# Nanobody design review: molybdopterin synthase sulfur carrier subunit

The target is a bacterial molybdopterin synthase sulfur carrier subunit.

Target sequence: MITVKLFADLREAAGVKDLELQAQTVAEALAQLRARFGEKLEAHLPRAAVLVNGENVRFLKGEKTRLKPGDTLSLLPPVAGG

Starting nanobody, numbered sequentially along the chain: QVKLEESGGGSVQTGGSLRLTCAASGRTPILNAMGWFRQAPGKEREFVSGISRGGSRRGYADSVKGRFTISRDNAKNTVDLQMNSLKPEDTAIYYCAADIVVLKDLSHGNYAYWGQGTQVTVSS

Computed backbone of the complex, before any changes:
């Protein structure tokens, strides 16, 4: 199980601030979030900053970044300076 | 699409026992939360019991603690509710619920998937 934390407009769109799910990669986690919260999150997910344990996945393997039990996946609105 | 089917409902006398089973079928993702809710005539649907995939999180409504036991079999994609010492106030339609995520706690009513319900009737 991993923890997903939703911030700002993503939190508001999903109606929850955190949840747990099982996924082996960031891509799998995002696919499950789309399936569960689809239209409520659809406008926000493509532009969200995606962090694994505080580190932005663009400095890792992107959506191929692997997830371990106990990892935290954080979804934030795009950071300023983008 | 996940399909939930309840079974094991029926009529029993006060003090009797029933075992409800809910089976998840179809193209099923990993179901990280499963639970039972019930609705008596003229009342709002209420939480009965819930369980996480690993079984480490379990919840019971105060009205059923000590009498009801929830369990699940992840290999069969089933969740069971063993109901003992049944009372007339347990009479309701019992609904299975499941989700691919675990939200805040197991007692919330915002599960993604719901069964059709099974009638439980407890007579005096």
């Amino acid at each position: 199980m991993i923890t997903v934390k939703l911030f700002a407009d993503l939190r508001e769109a999903a109606g929850v601030k955190d949840l747990e799910l099982q996924a082996q990669t960031v891509a799998e986690a995002l696919a499950q979030l789309r399936a569960r919260f689809g239209e409520k999150l659809e406008a926000h997910l493509p532009r969200a900053a995606v962090l694994v344990n505080g580190e932005n996945v663009r400095f890792l393997k992107g959506e191929k970044t692997r997830l371990k039990p106990g990892d935290t996946l954080s979804l934030l609105p795009p950071v300023a300076g983008g | 699409q996940v399909k939930l089917e309840e079974s094991g409902g029926g009529s029993v006398q006060t003090g009797g026992s029933l075992r409800l089973t809910c089976a998840a079928s179809g193209r099923t993702p990993i179901l990280n939360a499963m639970g039972w809710f019930r609705q008596a005539p003229g009342k709002e649907r209420e939480f009965v019991s819930g369980i996480s995939r690993g079984g480490s999180r379990r919840g019971y409504a105060d009205s059923v603690k000590g009498r009801f036991t929830i369990s699940r079999d992840n290999a069969k994609n089933t969740v069971d509710l063993q109901m003992n010492s049944l009372k007339p106030e347990d009479t309701a339609i019992y609904y299975c619920a499941a989700d691919i995520v675990v939200l805040k706690d197991l007692s919330h009513g915002n599960y993604a998937y719901w069964g059709q319900g099974t009638q439980v009737t407890v007579s005096s």

All structures and binding effects here are predictions from computer-modelled interfaces, not measurements.

## L103E and A112F

The variant with L103E and A112F is predicted to bind more loosely than the starting design. Both mutations lie in the binder's CDR3, where one exchanges a hydrophobic side chain for an acid and the other enlarges a methyl group to an aromatic side chain. Neither design can be placed reliably on the target, so no contact explains the difference. The starting design stays.

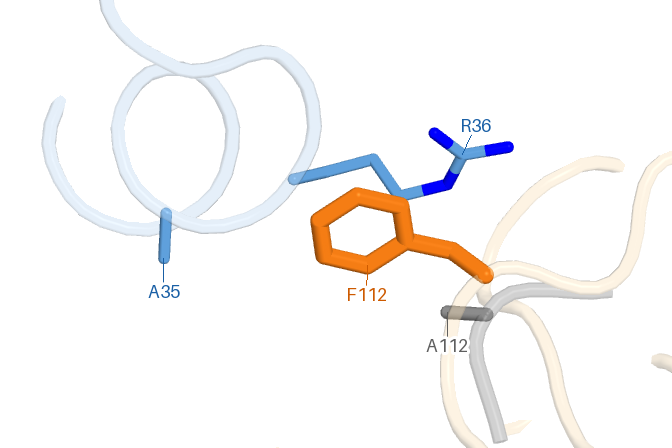
A112F is shown with target Ala35 and Arg36, with the old side chain in gray, the new one in orange and target residues in blue. Each close-up shows one of several predicted models, with close polar atoms joined by dashes; the text goes by what most predictions agree on, which may be fewer bonds.

## N32L and D99E

The modelled interaction of the variant with N32L and D99E loses strength against the starting design. The binder's CDR1 trades a polar amide for a hydrophobic side chain, while an acid in CDR3 grows by one carbon. The binding position is uncertain before and after, and the loss cannot be assigned to either mutation. The pair is dropped.

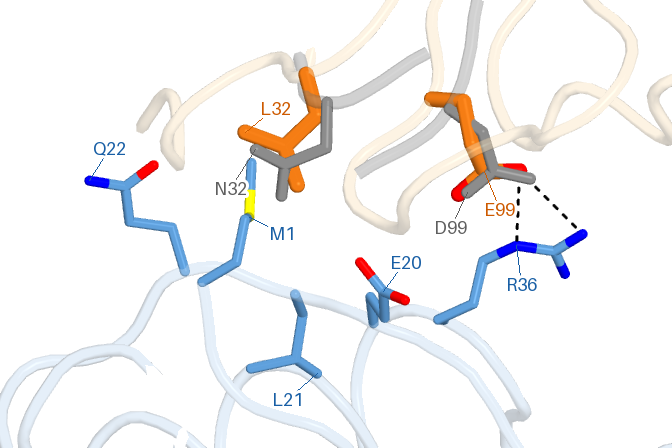
N32L and D99E are shown with target Met1, Glu20, Leu21, Gln22 and Arg36.

## I30S

Predicted binding after I30S is weaker than that of the starting design. The binder's Ile30, in CDR1, gives way to a small polar residue. This single mutation suggests that hydrophobic bulk is useful here, although there is no dependable model of the complex to show why. Ile30 is retained.

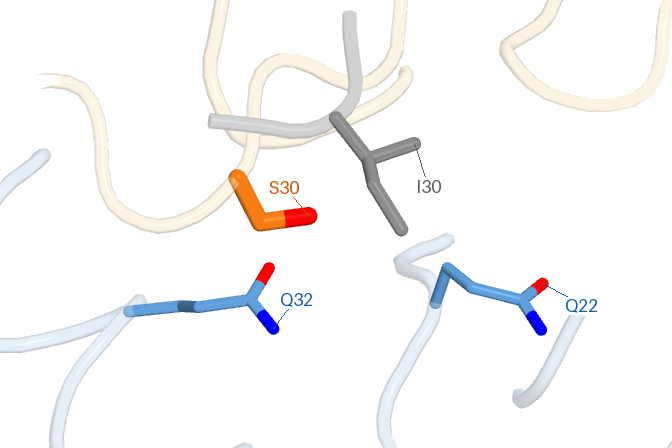
I30S is shown with target Gln22 and Gln32.

## V101T and L103R

With V101T and L103R, the binder is expected to hold the target less tightly than the starting design does. Both mutations make CDR3 more polar, adding a hydroxyl and a positive charge. The loss of hydrophobic surface may matter, but neither design settles into a clear pose that could support this reading. Neither mutation is kept.

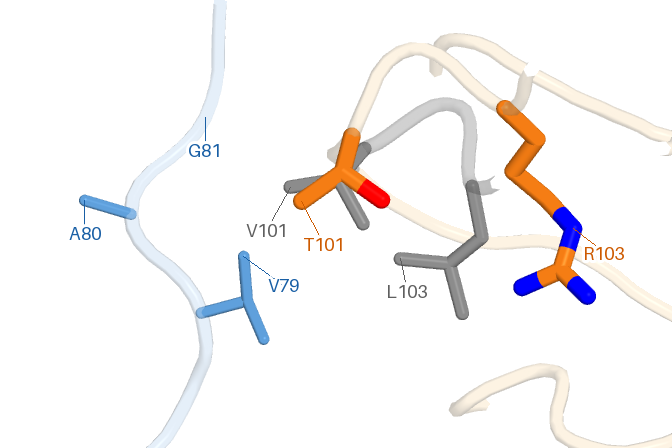
V101T and L103R are shown with target Val79, Ala80 and Gly81, with the old binder superimposed on the new pose.

## N32K and R57K

The variant with N32K and R57K makes a weaker computed interaction than the starting design. The binder gains a positive charge in CDR1, while CDR2 keeps its charge but exchanges a guanidinium group for an amine. Placement on the target remains unresolved, which leaves the cause open, and the variant is set aside.

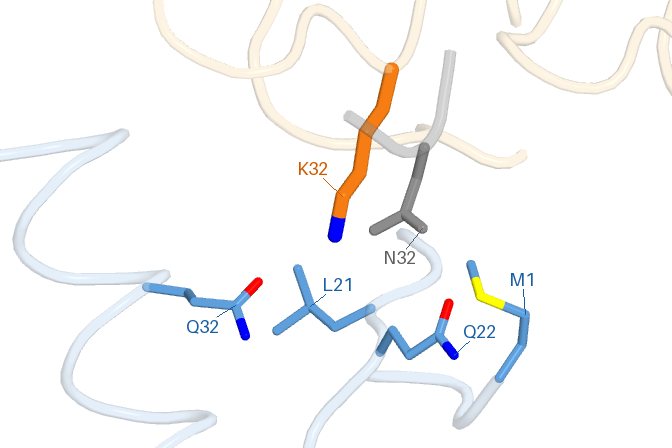
N32K is shown with target Met1, Leu21, Gln22 and Gln32.

## R57T and V101T

Binding after R57T and V101T is predicted to be weaker than in the starting design. The binder loses a positive charge in CDR2, and a hydroxyl replaces a methyl group in CDR3. There is again no trustworthy pose to interpret. Both variants containing V101T fare worse, but each carries another mutation that could be responsible. The starting design remains the best design so far.

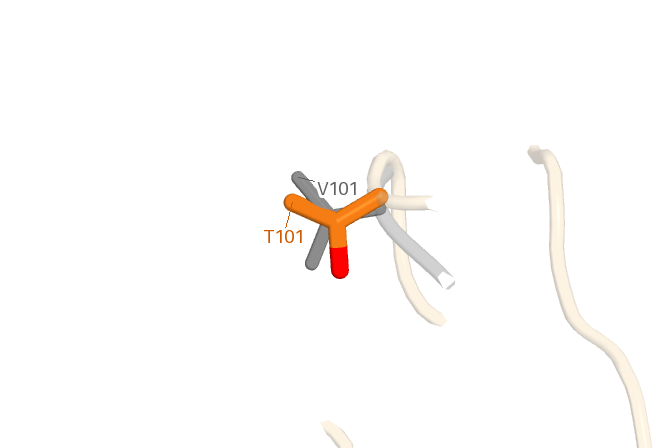
V101T is shown with the old binder superimposed on the new pose and no target residue near enough to draw.

## D99Y and V101I

The variant with D99Y and V101I is a looser binder than the starting design in the predictions. In the binder's CDR3, an aromatic ring replaces an acid and a branched side chain grows slightly. No reliable contacts emerge, so added hydrophobic bulk in this loop does not appear sufficient in itself. Both mutations are discarded.

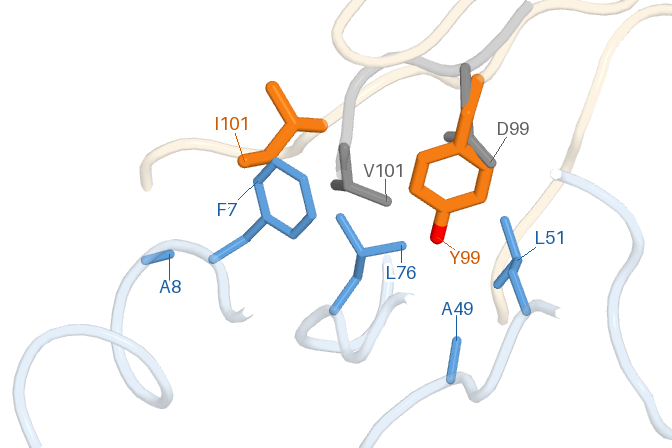
D99Y and V101I are shown with target Phe7, Ala8, Ala49, Leu51 and Leu76, with the old binder superimposed on the new pose.

## N32L and A112L

The modelled interaction of the variant with N32L and A112L gains a great deal of strength over the starting design. The binder now has a well-defined position on the target. Its Leu32, in CDR1, rests against target Leu21 in a strand and target Met1 and Gln22 in loops. Its Leu112, in CDR3, lies against target Arg36 in a helix.

Leucine plausibly suits both sites, since it can cover the nonpolar side chains of methionine and leucine as well as the hydrocarbon stem of arginine. Neither mutation can take the credit alone. The earlier loss with N32L and D99E suggests that Leu32 needs Leu112 as a partner, that Glu99 cancels its benefit, or that Leu112 supplies most of the gain. Both leucines are carried forward in the new best design so far.

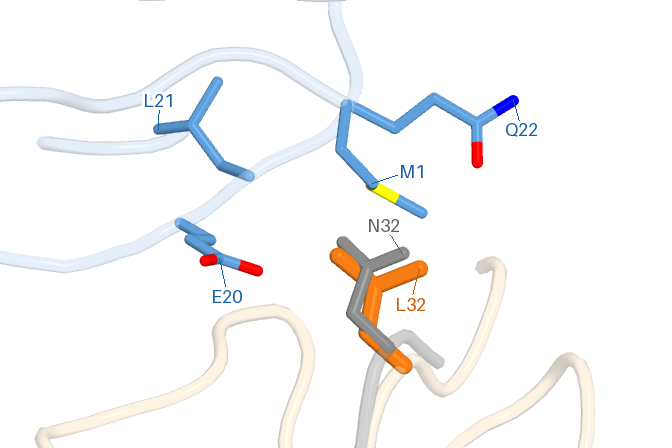
N32L is shown with target Met1, Glu20, Leu21 and Gln22.

## V102Y

Computed binding after V102Y is weaker than that of the best design so far. The binder's Val102, in CDR3, forms a backbone-to-backbone hydrogen bond with Glu20 in a target strand. Tyrosine preserves that bond and adds packing against the same residue, so the contacts do not explain the loss. The large, rigid ring may be awkward to accommodate beside the strand. Val102 stays.

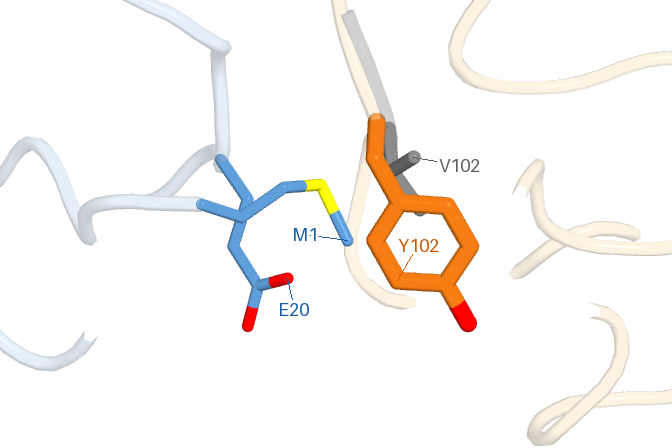
V102Y is shown with target Met1 and Glu20.

## L103W and Y111D

With L103W and Y111D, the binder is predicted to be far looser than the best design so far. Before these CDR3 mutations, binder Leu103 nestles against target Val16 and Leu19, and binder Tyr111 only grazes target Arg36. Afterwards, the complex has no dependable arrangement.

Tryptophan may be too large for the aliphatic patch that leucine covers, or aspartate may disturb a loop shape supported by tyrosine. The two effects cannot be separated, and both mutations are dropped.

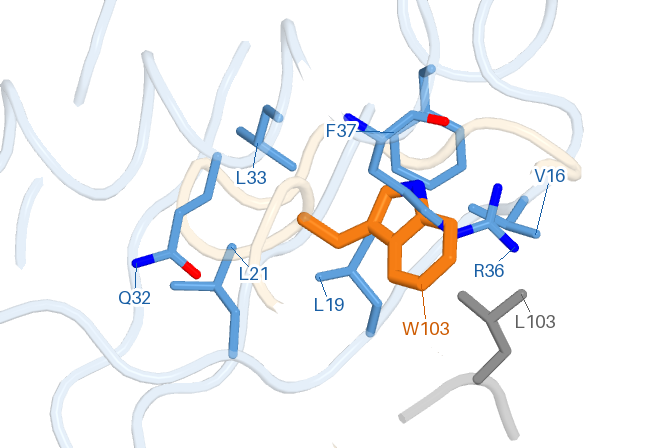
L103W is shown on the earlier design's pose with target residues including Val16, Leu19, Leu21, Arg36 and Phe37.

## I100V and N110K

The variant with I100V and N110K loses predicted interaction strength against the best design so far. In CDR3, binder Ile100 sits against target Arg36, whereas the shorter valine only brushes that residue and target Leu21. The hydrogen bond from the backbone of binder position 110 to target Arg36 survives the change to lysine.

Reduced packing is a reasonable explanation, though a new positive charge near an arginine could also be unfavorable. The binder keeps Ile100 and Asn110.

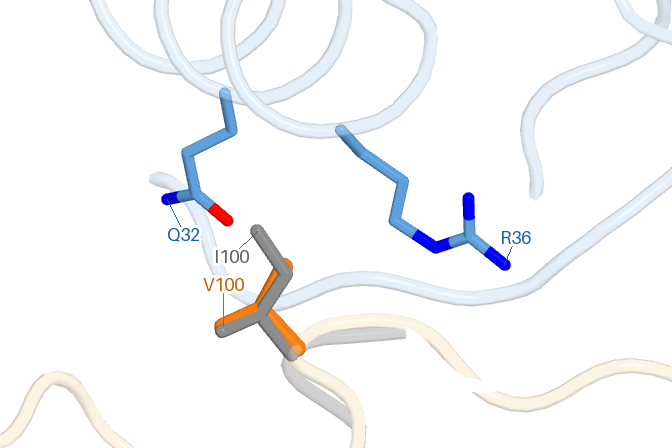
I100V is shown with target Gln32 and Arg36.

## Y111E and L112W

Modelled binding after Y111E and L112W is much weaker than that of the best design so far. Binder Leu112 had been lying against target Arg36, with binder Tyr111 at the fringe of the same residue, and the variant can no longer be placed with confidence. An acid near an arginine might seem attractive, but no stable salt bridge appears. Tryptophan may crowd the space that leucine fills, or losing the tyrosine may unsettle CDR3. The pair is not kept.

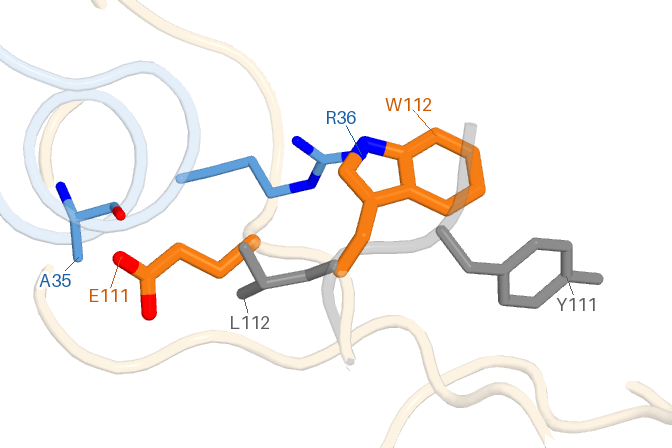
Y111E and L112W are shown on the earlier design's pose with target Ala35 and Arg36.

## V102L

The V102L variant is expected to bind more tightly than the best design so far. Binder Leu102 retains the main-chain hydrogen bond with target Glu20 and adds packing against that residue. The gain comes even though binder Leu32 loses its contact with target Gln22.

Tyrosine makes the same kinds of contact here and fares worse, so shape probably matters more than simply reaching the target. Leucine extends farther than valine and may fit along the carbon portion of glutamate more easily than an aromatic ring does. V102L is carried forward.

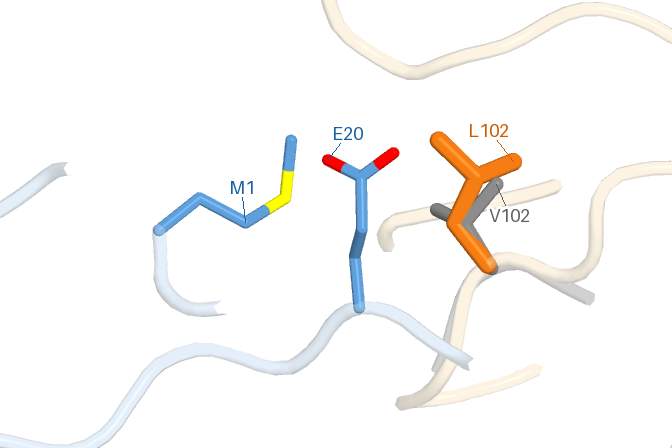
V102L is shown with target Met1 and Glu20.

## L102S and Y111W

The computed interaction of the variant with L102S and Y111W falls far below that of the best design so far. Binder Ser102 still makes the backbone hydrogen bond with target Glu20 but gives up the packing. Binder Trp111, like the tyrosine before it, makes only glancing contact with target Arg36.

Valine also lacks that packing at binder position 102, so its loss may not explain so large a drop. Serine could make the segment more flexible, and tryptophan could alter the fold of CDR3. Neither mutation is retained.

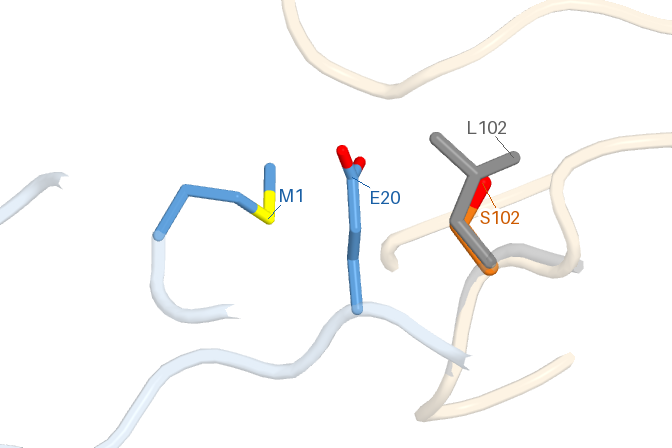
L102S is shown with target Met1 and Glu20.

## L32Y and I100R

Binding after L32Y and I100R is predicted to be far weaker than in the best design so far. Binder Leu32 had covered target Met1 and Leu21, and binder Ile100 had leaned on target Arg36. The variant has no clear binding position.

Tyrosine may be too bulky for the first site, while arginine would bring like charges together at the second. Either could disrupt the interface, and both mutations are rejected.

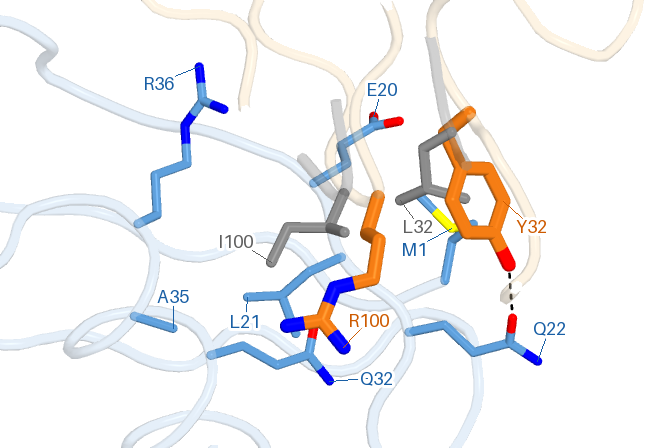
L32Y and I100R are shown with target Met1, Glu20, Leu21, Gln22, Gln32, Ala35 and Arg36.

## I30L and H108Y

With I30L and H108Y, the binder is predicted to be tighter than the best design so far. In CDR1, binder Ile30 hardly reaches target Gln22, whereas Leu30 settles against it. In CDR3, binder position 108 stays in marginal contact with target Arg36 as either histidine or tyrosine.

Leucine is the same size as isoleucine but branches farther from the backbone, which may bring its tip closer to the glutamine. That is the visible change, although a contribution from Tyr108 cannot be excluded. Both mutations are carried forward.

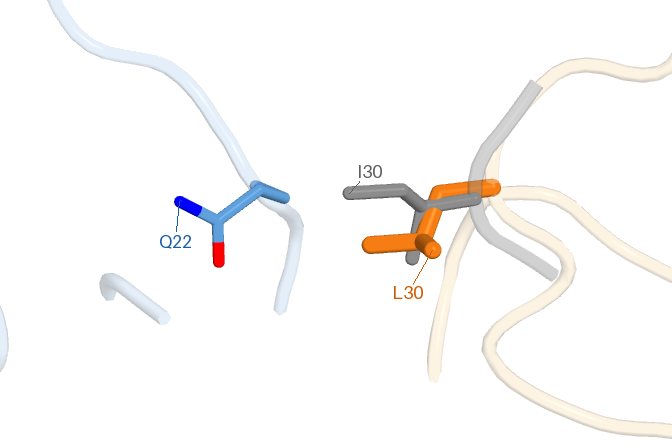
I30L is shown with target Gln22.

## L102P and L103Y

The variant with L102P and L103Y loses a great deal of modelled interaction strength against the best design so far. Binder Leu102 had supplied packing and a backbone hydrogen bond at target Glu20, while binder Leu103 had covered target Val16 and Leu19. No reliable pose remains.

Proline lacks a backbone amide hydrogen and restricts the chain's geometry, making it a poor candidate for pairing with a strand. Tyrosine at position 103 may also be too large, in keeping with the earlier tryptophan variant, though neither aromatic residue is tested alone. Both leucines stay.

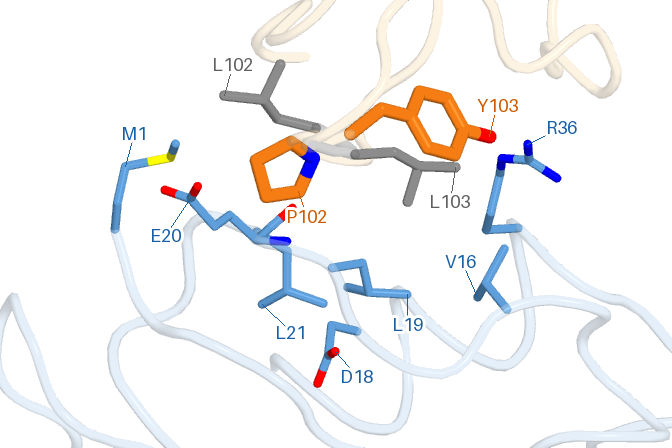
L102P and L103Y are shown on the earlier design's pose with target residues including Val16, Asp18, Leu19 and Glu20.

## G109K and Y111P

Predicted binding after G109K and Y111P is much weaker than that of the best design so far. Little changes at the mutated sites: binder position 109 has no persistent target contact, and position 111 still just skims target Arg36. Elsewhere, however, binder Leu30 loses its packing with target Gln22, and binder Leu103 loses its packing with target Leu19.

Removing a flexible glycine and introducing a rigid proline may reshape CDR3 enough to shift the binder on the target. The variant is dropped.

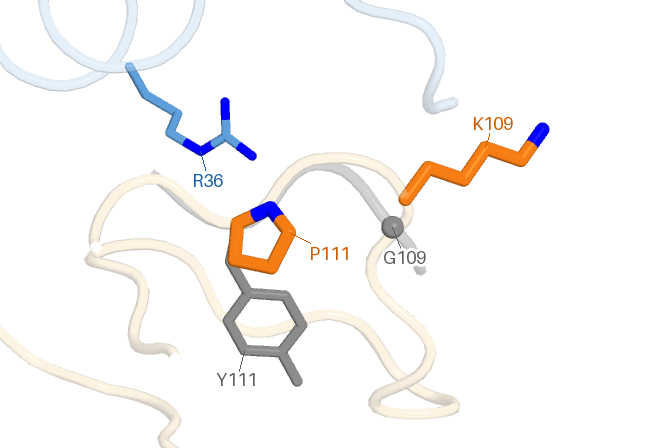
G109K and Y111P are shown with target Arg36.

## R58T and Y108D

The variant with R58T and Y108D is expected to bind more loosely than the best design so far. Binder position 58, in CDR2, makes no lasting target contact with either side chain. At binder position 108, aspartate loses tyrosine's light contact with target Arg36 and forms no salt bridge in its place. These small changes explain little, and effects on loop shape or overall charge are possible. Neither mutation is kept.

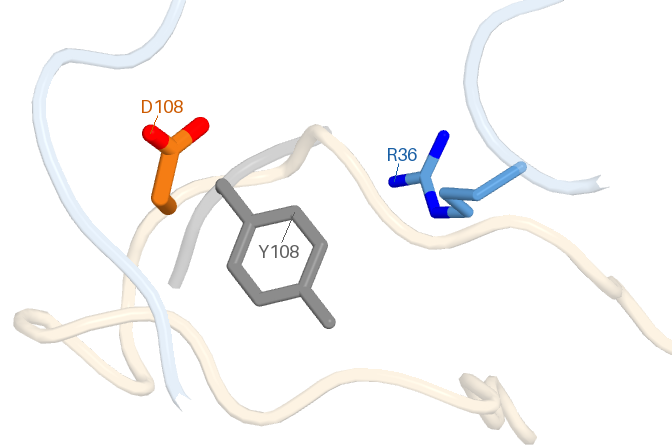
Y108D is shown with target Arg36.

## The design with I30L, N32L, V102L, H108Y and A112L

The best design overall carries I30L, N32L, V102L, H108Y and A112L. It is predicted to bind far more strongly than the starting design, and its interface is modelled with confidence.

Final sequence: QVKLEESGGGSVQTGGSLRLTCAASGRTPLLLAMGWFRQAPGKEREFVSGISRGGSRRGYADSVKGRFTISRDNAKNTVDLQMNSLKPEDTAIYYCAADIVLLKDLSYGNYLYWGQGTQVTVSS

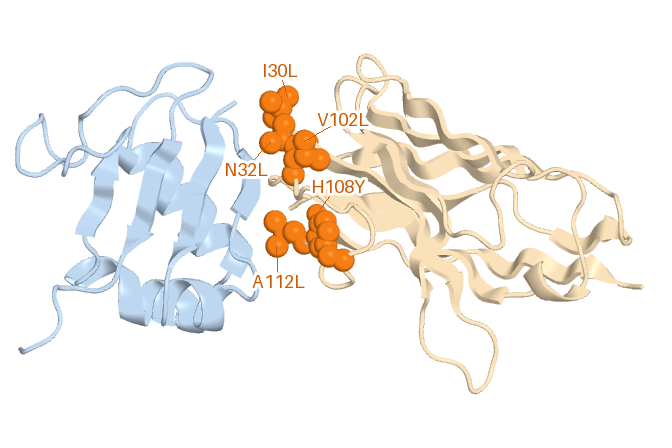
The whole final complex is shown with the target in pale blue, the binder in pale orange and the side chains that differ from the start as orange spheres.

## What this target wants from a binder

The predictions favor medium-sized aliphatic side chains arranged around polar contacts with target Glu20 and Arg36. Along the target strand, binder Leu102 pairs its backbone with Glu20 and rests against it, while binder Arg57 forms a salt bridge with the same glutamate. Position 102 has the clearest evidence from single mutations, with leucine preferred to valine and valine to tyrosine. Nearby, binder Leu103 covers target Val16 and Leu19. From CDR1, Leu32 meets target Met1 and Leu21, and Leu30 meets target Gln22.

On the target helix, the favored design engages both the charge and the nonpolar surface of Arg36. Binder Asp99 lies against it and supplies a salt bridge, and the backbone of binder Asn110 adds a hydrogen bond. Binder Ile100, Val101 and Leu112 pack around it, with Val101 also reaching target Leu19. Every variant that alters binder Arg57, Asp99 or Val101 fares worse, although all are paired mutations in designs without a settled pose.

The predictions disfavor variants with aromatic residues at binder positions 32, 102, 103 or 112, serine at 30 or 102, a shorter or positively charged residue at 100, or proline at 102 or 111. Variants that add an acid at 108 or 111 gain no salt bridge with target Arg36. Binder Tyr111 is worth preserving despite its slight contact, since every variant that replaces it is predicted to bind far more weakly. Most of these cautions rest on paired mutations, but together they favor a binder that keeps its charged partners for target Glu20 and Arg36, preserves the shape of CDR3, and fills the surrounding surface with leucine, isoleucine and valine.